Biochemist: The target is RNA polymerase subunit sigma-24 from Verrucomicrobiota, possibly just one domain of it: MEHAESLFQTHSGSGDALSEDRIFERTWAETLVTGGLDRLAAFYKTEGKEKLFEELRVFLPGSEAPLPSYAALAVRLGTQESTLRSHVTRLRARYREALREEVRHTVQTDGEVDAELRELLRVLTAS

The starting design is a 90-residue minibinder: SFRAEYEALKARAKAVEAKLKAIEKSGKSKEEKKEEKKEIEYELLWIGRRVIRRMKELEKMEPSPEVRELYREFRELLRFLYAIFKHYFR

Structure prediction before any mutation:
């Protein structure tokens, strides 16, 4: 009797890109990232810092834009490089919390949040 | 059991589709519809994540006609969930 593994494997070499679980997993991750960015943008808007968010969002994972140098950006924004680094650190921490909040809405119990967030981060870094 | 959970998740998926159809037909404002659909979007994602988890568990089990059939059914349910997502959210 053949293993169940052979019955569950795709019949084509392109199955990973088109497999149902991979497609849904990507959809799940993209949806949560979008929701997390929306939460983050809303937070910065309520703080009167929309421009700061738009300038610094390139430093979040998944940005396609080239990273600006801190020195060049500091000049453009009229601030010190050390201040910008602090802003980016804080932005990244707030982003992680926004993603955590998104994940909390997709699980049944608080005990599931950490494991699911770990899976989200795995999917985001593997792509 | 896998069979009982499959039936429960399938029923939830059909309820999700029914809710989305009702929201789209309602006379509610565009903003109200978007907000209501967001909660349902979260539920849709939860169902799909559980279906995927069960498929992975079945992949680890000793092969049998029953295991093969359950896997196929969960996979079809996942296709149904993705079709709902594409129609109402993308």
């Amino acid at each position: 009797m053949e293993h169940a593994e052979s019955l569950f494997q795709t019949h084509s070499g392109s199955g990973d890109a088109l497999s149902e679980d991979r497609i849904f997993e990507r959809t799940w991750a993209e949806t949560l990232v979008t929701g997390g960015l929306d939460r983050l943008a809303a937070f910065y808007k309520t703080e009167g810092k929309e421009k700061l968010f738009e300038e610094l969002r390139v430093f979040l994972p998944g940005s396609e834009a080239p990273l600006p140098s801190y020195a060049a950006l500091a000049v453009r924004l009229g601030t010190q490089e050390s201040t910008l680094r602090s802003h980016v650190t804080r932005l990244r921490a707030r982003y992680r919390e926004a993603l955590r909040e998104e994940v909390r809405h997709t699980v049944q119990t608080d005990g599931e949040v950490d494991a699911e967030l770990r899976e989200l981060l795995r999917v985001l870094t593997a792509s | 059991s896998f069979r009982a959970e499959y039936e429960a998740l399938k029923a939830r998926a059909k309820a999700v589709e029914a809710k989305l159809k009702a929201i789209e037909k309602s006379g509610k404002s565009k903003e109200e519809k978007k907000e209501e659909k967001k909660e349902i979007e979260y539920e849709l994602l939860w169902i799909g994540r559980r279906v995927i988890r069960r498929m992975k568990e079945l992949e680890k089990m000793e092969p049998s006609p029953e295991v093969r059939e359950l896997y196929r059914e969960f996979r079809e349910l996942l296709r149904f969930l993705y079709a709902i997502f594409k129609h109402y959210f993308r």

How does it sit?

Structural biologist: Its second and third helices lie against a largely helical site. On the second, Leu45 meets target Phe24, Trp28 and Thr31, Tyr42 and Trp46 reach the target's stretch from Glu102 to Gln108, and Arg49, Arg53 and Lys56 pair with target glutamates. The third runs along target Glu20 to Thr27. All structures and outcomes here are computed, and none has been confirmed by experiment.

Biochemist: The first mutant changes binder Tyr42 to Thr and Tyr71 to Trp. Tyr42 hydrogen-bonds to target Glu102 and lies against His105 and Thr106, while Tyr71 has no stable contact. What happens?

Structural biologist: Predicted affinity is far lower, and the binder cannot be placed reliably. Threonine may be too short to replace tyrosine, but this pair cannot separate the two mutations.

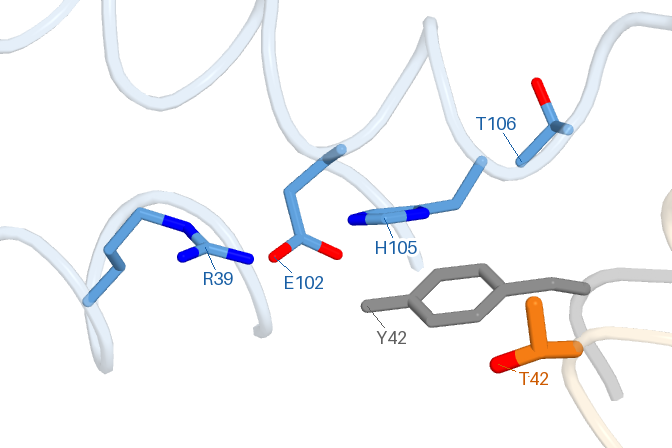
Tyr42 to Thr near target Arg39, Glu102, His105 and Thr106, with the old side chain gray, the new one orange and target residues blue. The close-ups each come from a single predicted structure, whose polar contacts are dashed; only those that persist from model to model count as bonds in the text.

Biochemist: The start remains the incumbent, the design to beat. What about Leu45 to Ala, against target Phe24, Trp28 and Thr31?

Structural biologist: Computed binding drops sharply, with no trustworthy arrangement of the complex. A lone methyl group probably leaves this hydrophobic patch unfilled.

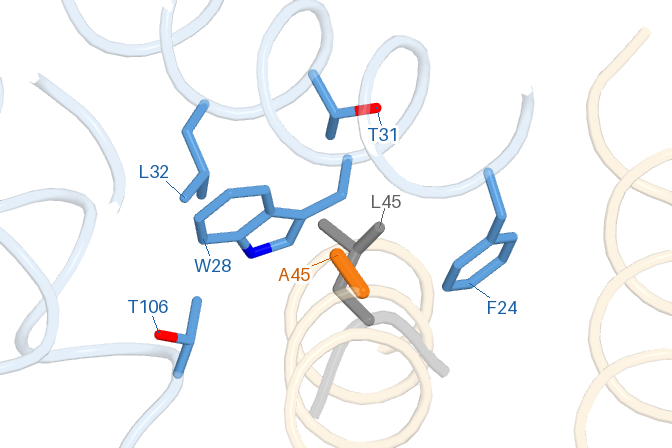
Leu45 to Ala beside target Phe24, Trp28 and Thr31.

Biochemist: On the third helix, Phe85 rests on target Thr27. And Phe85 to Met?

Structural biologist: The modelled interaction gets weaker. Methionine only grazes target Phe24, Thr27 and Thr31, and binder Tyr82 loses Phe24. The looser fit may account for it.

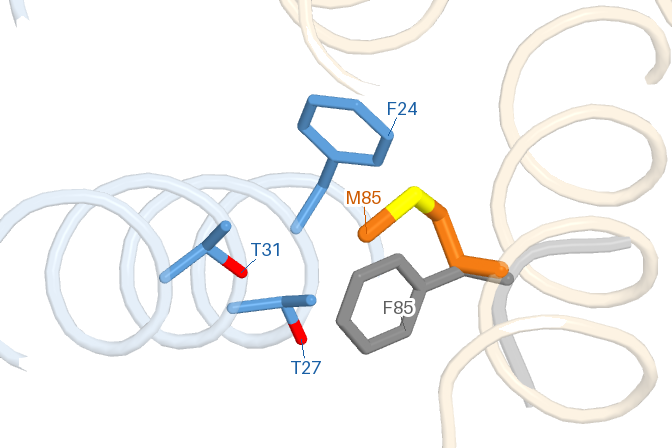
Phe85 to Met near target Phe24, Thr27 and Thr31.

Biochemist: Next is Pro63 to Lys, in a binder loop touching target His3 and Ala4.

Structural biologist: Predicted affinity is essentially unchanged. Lysine finds no lasting partner, while binder Tyr71 reaches target Ala17 and Arg75 forms a salt bridge with Glu20. The loop contact seems dispensable.

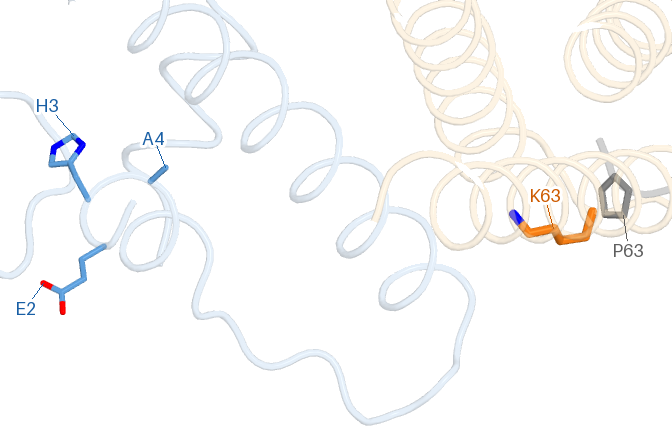
Pro63 to Lys near target Glu2, His3 and Ala4.

Biochemist: Take Leu45 to Ile with Arg49 to Leu. Leu45 covers that hydrophobic patch, and Arg49 lies on target Trp28, forming salt bridges with Glu25 and Glu116.

Structural biologist: The modelled interaction gets much weaker, and the binder's placement becomes uncertain. Leucine cannot make those salt bridges, and isoleucine branches closer to the backbone than leucine does. Either change could be responsible.

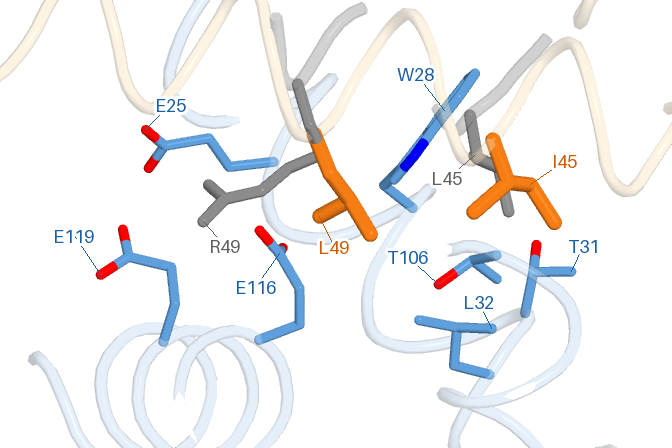
Leu45 to Ile and Arg49 to Leu amid target Glu25, Trp28, Thr31 and Glu116.

Biochemist: What of Arg53 to Ser with Leu78 to Ala? Arg53 pairs with target Glu116, and Leu78 touches Glu20, Asp21 and Phe24.

Structural biologist: Computed binding goes down steeply. Neither small residue keeps hold of the target, and binder Leu45 and Tyr82 both lose Phe24, though Leu45 gains Thr106. Lost charge pairing, lost packing or both could explain it.

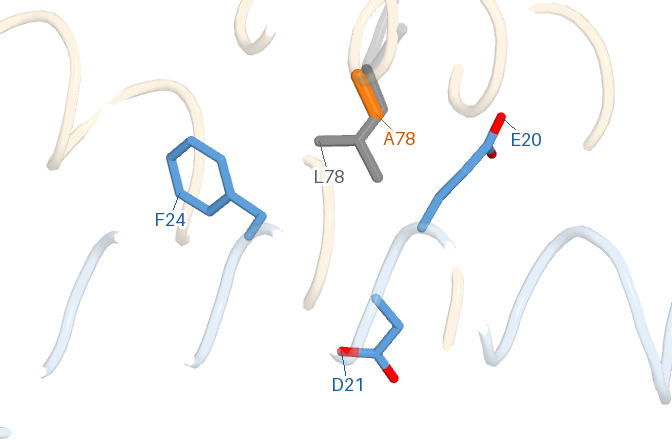
Leu78 to Ala beside target Glu20, Asp21 and Phe24.

Biochemist: How about Leu45 to Phe, again facing target Phe24, Trp28 and Thr31?

Structural biologist: Predicted affinity is higher, and this mutant becomes the incumbent. The ring keeps those partners and adds target Thr27, although binder Glu41 eases off Thr31 and Glu59 approaches the like-charged Asp21. A broad aromatic side chain probably fills this aromatic patch more completely.

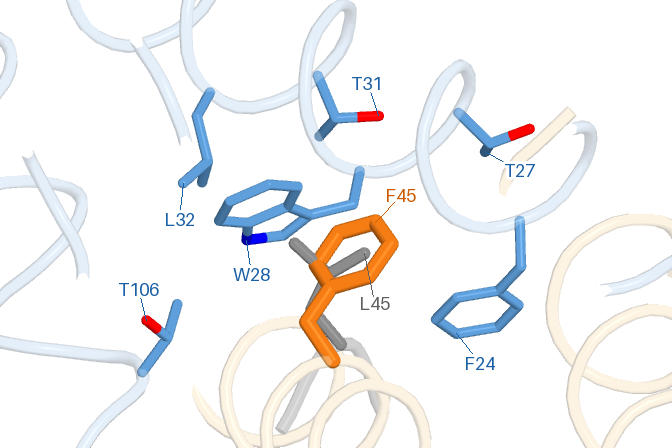
Leu45 to Phe among target Phe24, Thr27, Trp28 and Thr31.

Biochemist: On that background come Glu41 to Gln and Trp46 to Tyr. Glu41 now just brushes target Thr31, and Trp46 lies along Thr106, Val107 and Gln108.

Structural biologist: Computed binding goes up, so both are carried forward with Phe45 in the new incumbent. Gln41 still only brushes Thr31. Tyr46 keeps tryptophan's partners and adds a hydrogen bond to Gln108, and binder Lys38 gains a salt bridge with target Glu102. The hydroxyl could help, as could removing a negative charge near an acidic target, but the credit cannot be divided.

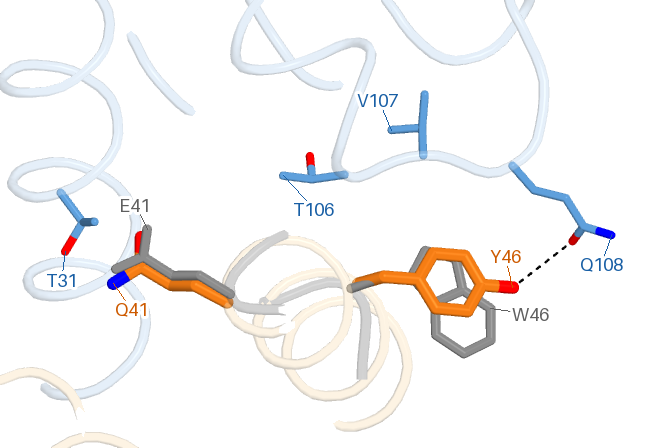
Trp46 to Tyr and Glu41 to Gln near target Thr31, Thr106, Val107 and Gln108.

Biochemist: Phe45 now touches target Thr106 as well as Phe24, Thr27, Trp28 and Thr31. What does Phe45 to Met do?

Structural biologist: The modelled interaction gets weaker, so phenylalanine stays. Methionine keeps all but Thr106. Binder Gln41 and Leu81 settle against Thr31 and Phe24 respectively, but the Lys38 salt bridge disappears. A flexible chain seems a poorer fit than a flat ring.

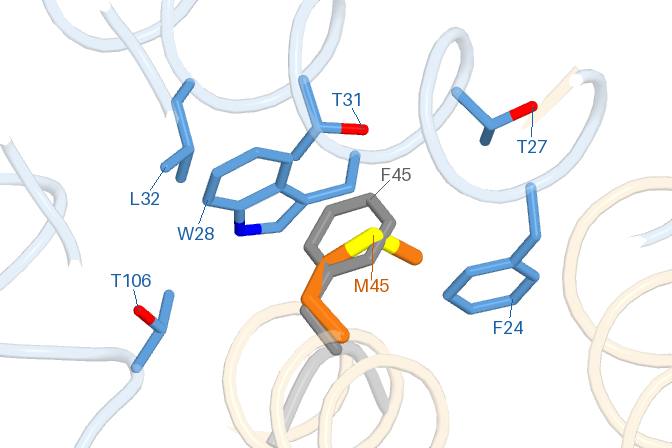
Phe45 to Met among target Phe24, Thr27, Trp28, Thr31 and Thr106.

Biochemist: And Arg75 to Tyr, where the binder leans on target Glu20?

Structural biologist: Computed binding holds about level, and the incumbent stands. Tyrosine leans on Glu20 too, suggesting that positive charge is unnecessary here.

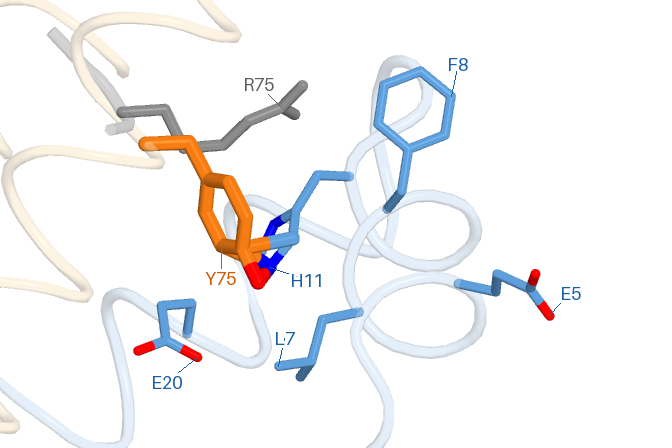
Arg75 to Tyr near target Leu7, Phe8 and Glu20.

Biochemist: Ile52 sits against target Asp21, Phe24 and Glu25. How does Ile52 to Lys fare?

Structural biologist: Predicted affinity is much lower. Lysine forms a salt bridge with Asp21 but gives up the packing, and the binder shifts. Its Lys38 and Lys56 lose their salt bridges, and Arg75 leaves target Glu20. Despite the acidic neighbours, this position apparently needs a nonpolar side chain against Phe24.

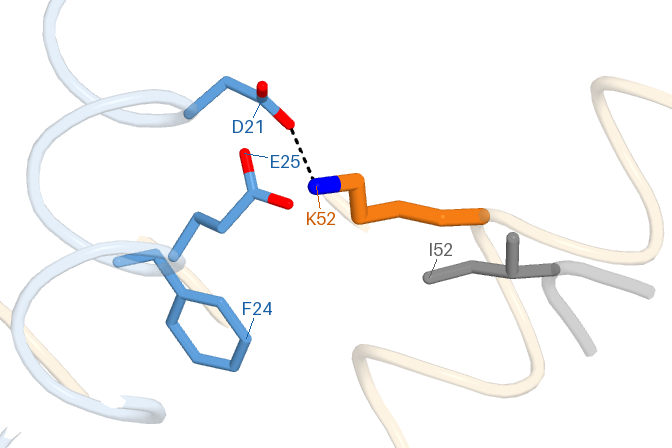
Ile52 to Lys beside target Asp21, Phe24 and Glu25.

Biochemist: Consider Tyr42 to Leu. In the incumbent, the tyrosine hydrogen-bonds to target Arg39 and Glu102 and lies against Glu102, His105 and Thr106.

Structural biologist: Computed binding falls a long way. Leucine retains only His105, and binder Lys38, Arg75 and Tyr82 each lose contact with a partner. Hydrophobic bulk alone seems unable to replace a ring tipped with a hydroxyl.

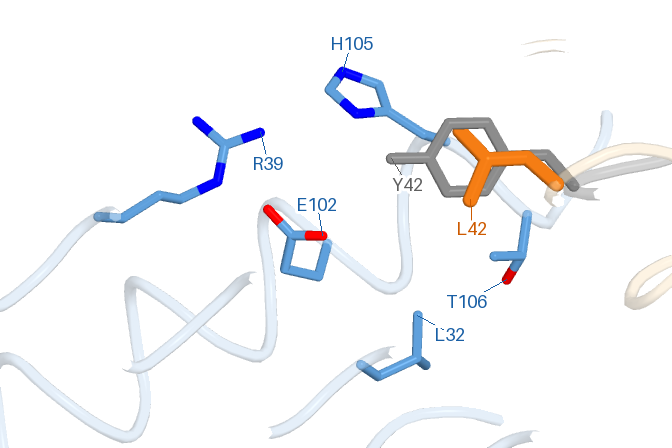
Tyr42 to Leu near target Arg39, Glu102, His105 and Thr106.

Biochemist: What about Leu78 to Gln with Phe85 to Gln? Leu78 meets target Glu20, Asp21 and Phe24, and Phe85 meets Thr27.

Structural biologist: Predicted affinity hardly moves, and neither is kept. Gln78 skims Asp21 and Phe24, while Gln85 contacts Phe24 and Thr27. The binder shifts: Arg75 trades Glu20 for Ala17 and a salt bridge with Asp21, Ile52 loses Phe24, and Lys56 loses Glu25. Gains may offset losses, so neither position strictly requires a hydrophobic residue.

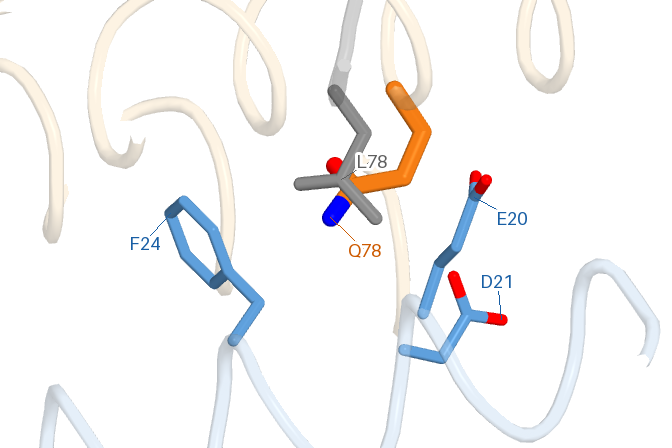
Leu78 to Gln beside target Glu20, Asp21 and Phe24.

Biochemist: Binder Arg50 makes only glancing contact with target Gln108 and Glu112. And Arg50 to Glu?

Structural biologist: The modelled interaction stays much the same, even though the glutamate lies near the like-charged Glu112 and binder Tyr46 loses Val107. Perhaps solvent screens the repulsion at this edge.

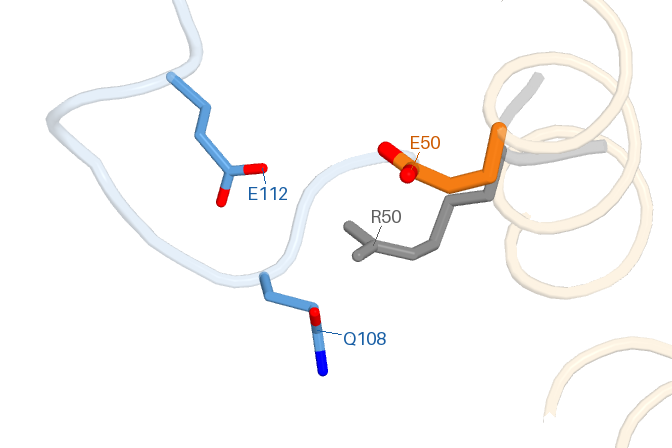
Arg50 to Glu near target Gln108 and Glu112.

Biochemist: Now Tyr42 to Pro, replacing the residue that hydrogen-bonds to target Arg39 and Glu102.

Structural biologist: The modelled interaction gets far weaker. Proline touches target His105 and Thr106, but the hydrogen bonds and the Lys38 salt bridge vanish. It may strain the helix, though leucine's result suggests that losing tyrosine's reach and hydroxyl is costly enough.

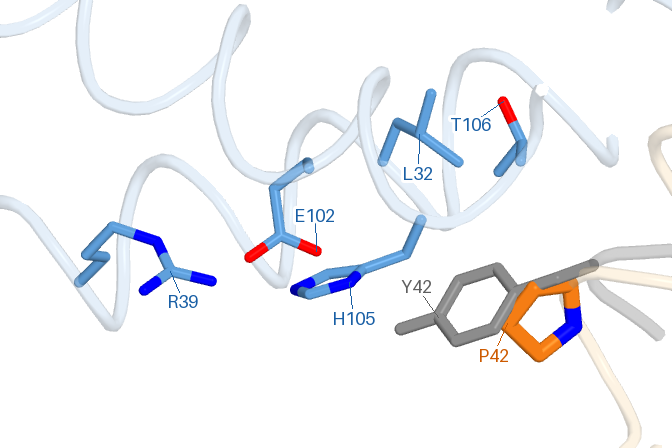
Tyr42 to Pro near target Arg39, Glu102, His105 and Thr106.

Biochemist: What follows from Arg49 to Asn, where arginine spans target Glu25 and Glu116 across Trp28?

Structural biologist: Predicted affinity is far lower, with no dependable placement of the binder. Asparagine is short and neutral, so presumably it cannot link the glutamates. That fits the earlier Leu49 mutant, and here the position is changed alone.

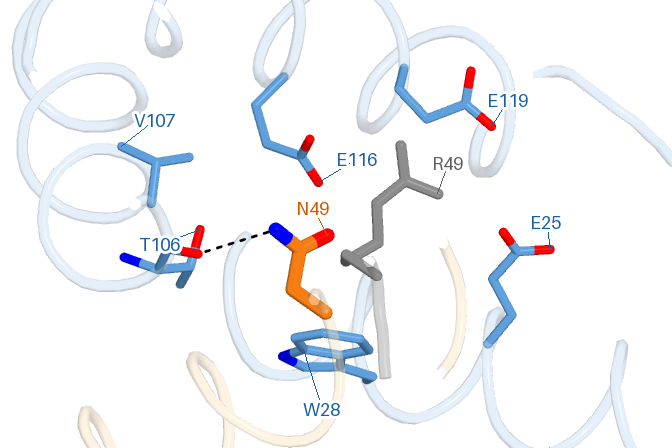
Arg49 to Asn amid target Glu25, Trp28 and Glu116.

Biochemist: And Arg79 to Lys, against target Glu20?

Structural biologist: Computed binding is about the same. Lysine preserves the contact, while binder Glu59 comes near the like-charged target Glu5. Either long, basic side chain appears to serve.

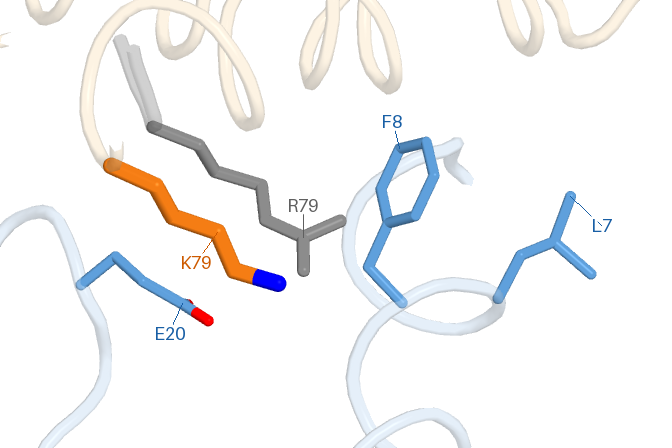
Arg79 to Lys near target Leu7, Phe8 and Glu20.

Biochemist: Take Tyr46 to Val with Leu81 to Val. Tyr46 lines target Thr106 to Gln108, hydrogen-bonding to Gln108, and Leu81 grazes Phe24.

Structural biologist: Computed binding goes down. Val46 keeps Thr106 and Gln108 but loses Val107 and the hydrogen bond. Val81 sits more closely on Phe24, and binder Arg50 on Gln108. Losing the ring is a plausible cause, though valine's modest helix propensity could matter at either position.

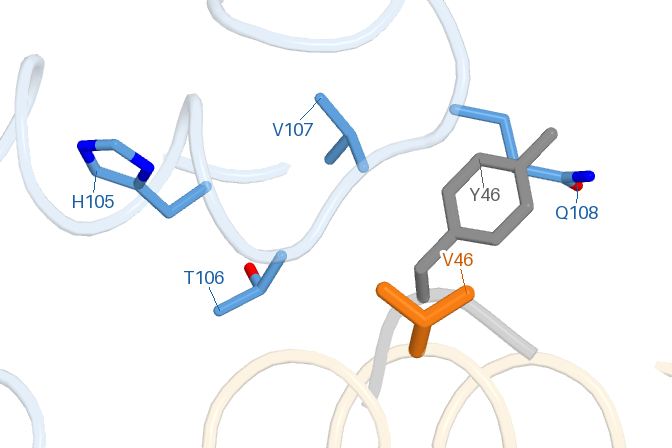
Tyr46 to Val along target His105, Thr106, Val107 and Gln108.

Biochemist: What about Arg75 to Thr, again at the contact with target Glu20?

Structural biologist: Predicted affinity shows no real change, although threonine has no consistent contact with the target. As with tyrosine, the result suggests that this position contributes little.

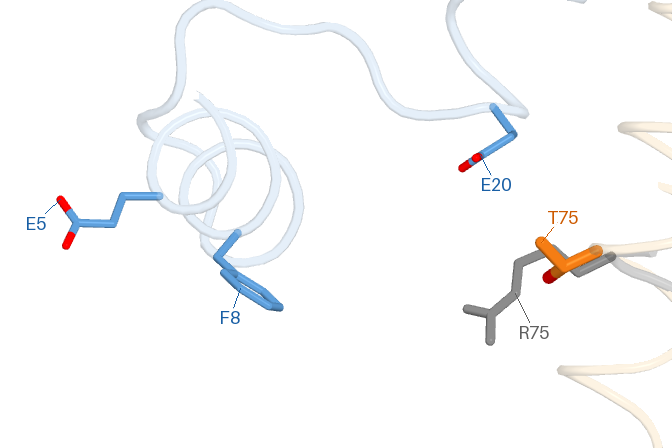
Arg75 to Thr near target Glu5, Phe8 and Glu20.

Biochemist: Which design comes out best overall?

Structural biologist: The incumbent carrying Glu41 to Gln, Leu45 to Phe and Trp46 to Tyr. Its interface is confidently modelled, and its predicted affinity is far higher than the start's: SFRAEYEALKARAKAVEAKLKAIEKSGKSKEEKKEEKKEIQYELFYIGRRVIRRMKELEKMEPSPEVRELYREFRELLRFLYAIFKHYFR

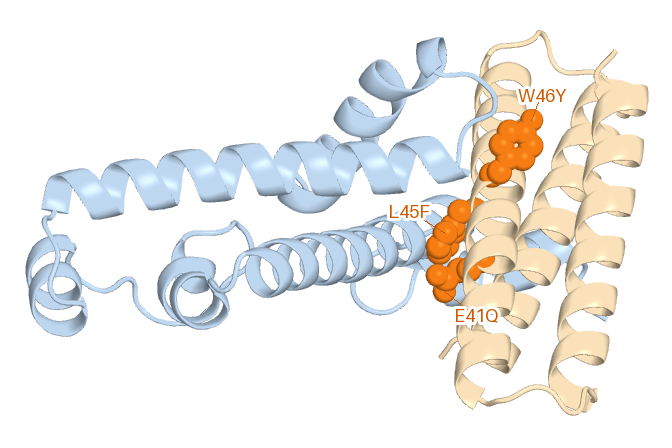
The final complex, with the target pale blue, the binder pale orange and the side chains that differ from the start as orange spheres.

Biochemist: So what does this target want from a binder?

Structural biologist: The predictions favor an interface carried by the second helix. They prefer phenylalanine at binder position 45, against target Phe24 and Trp28, and tyrosine at 42, hydrogen-bonding to Arg39 and Glu102. Position 49 suits a long, positive arginine between target Glu25 and Glu116, and 52 a nonpolar isoleucine against Phe24. Tyr46 along the target's Val107 loop is favored together with Gln41, though neither is tested alone.

Binder Lys38, Arg53 and Lys56 add salt bridges, and Leu78, Tyr82 and Phe85 add packing, but their individual worth is less certain. Positions 50, 63, 75 and 79 tolerate the substitutions tried.

The predictions argue against shrinking the side chains at 42, 45 or 49, putting methionine at 45 or 85, and trading the packing at 52 for a positive charge, however inviting the nearby acids look.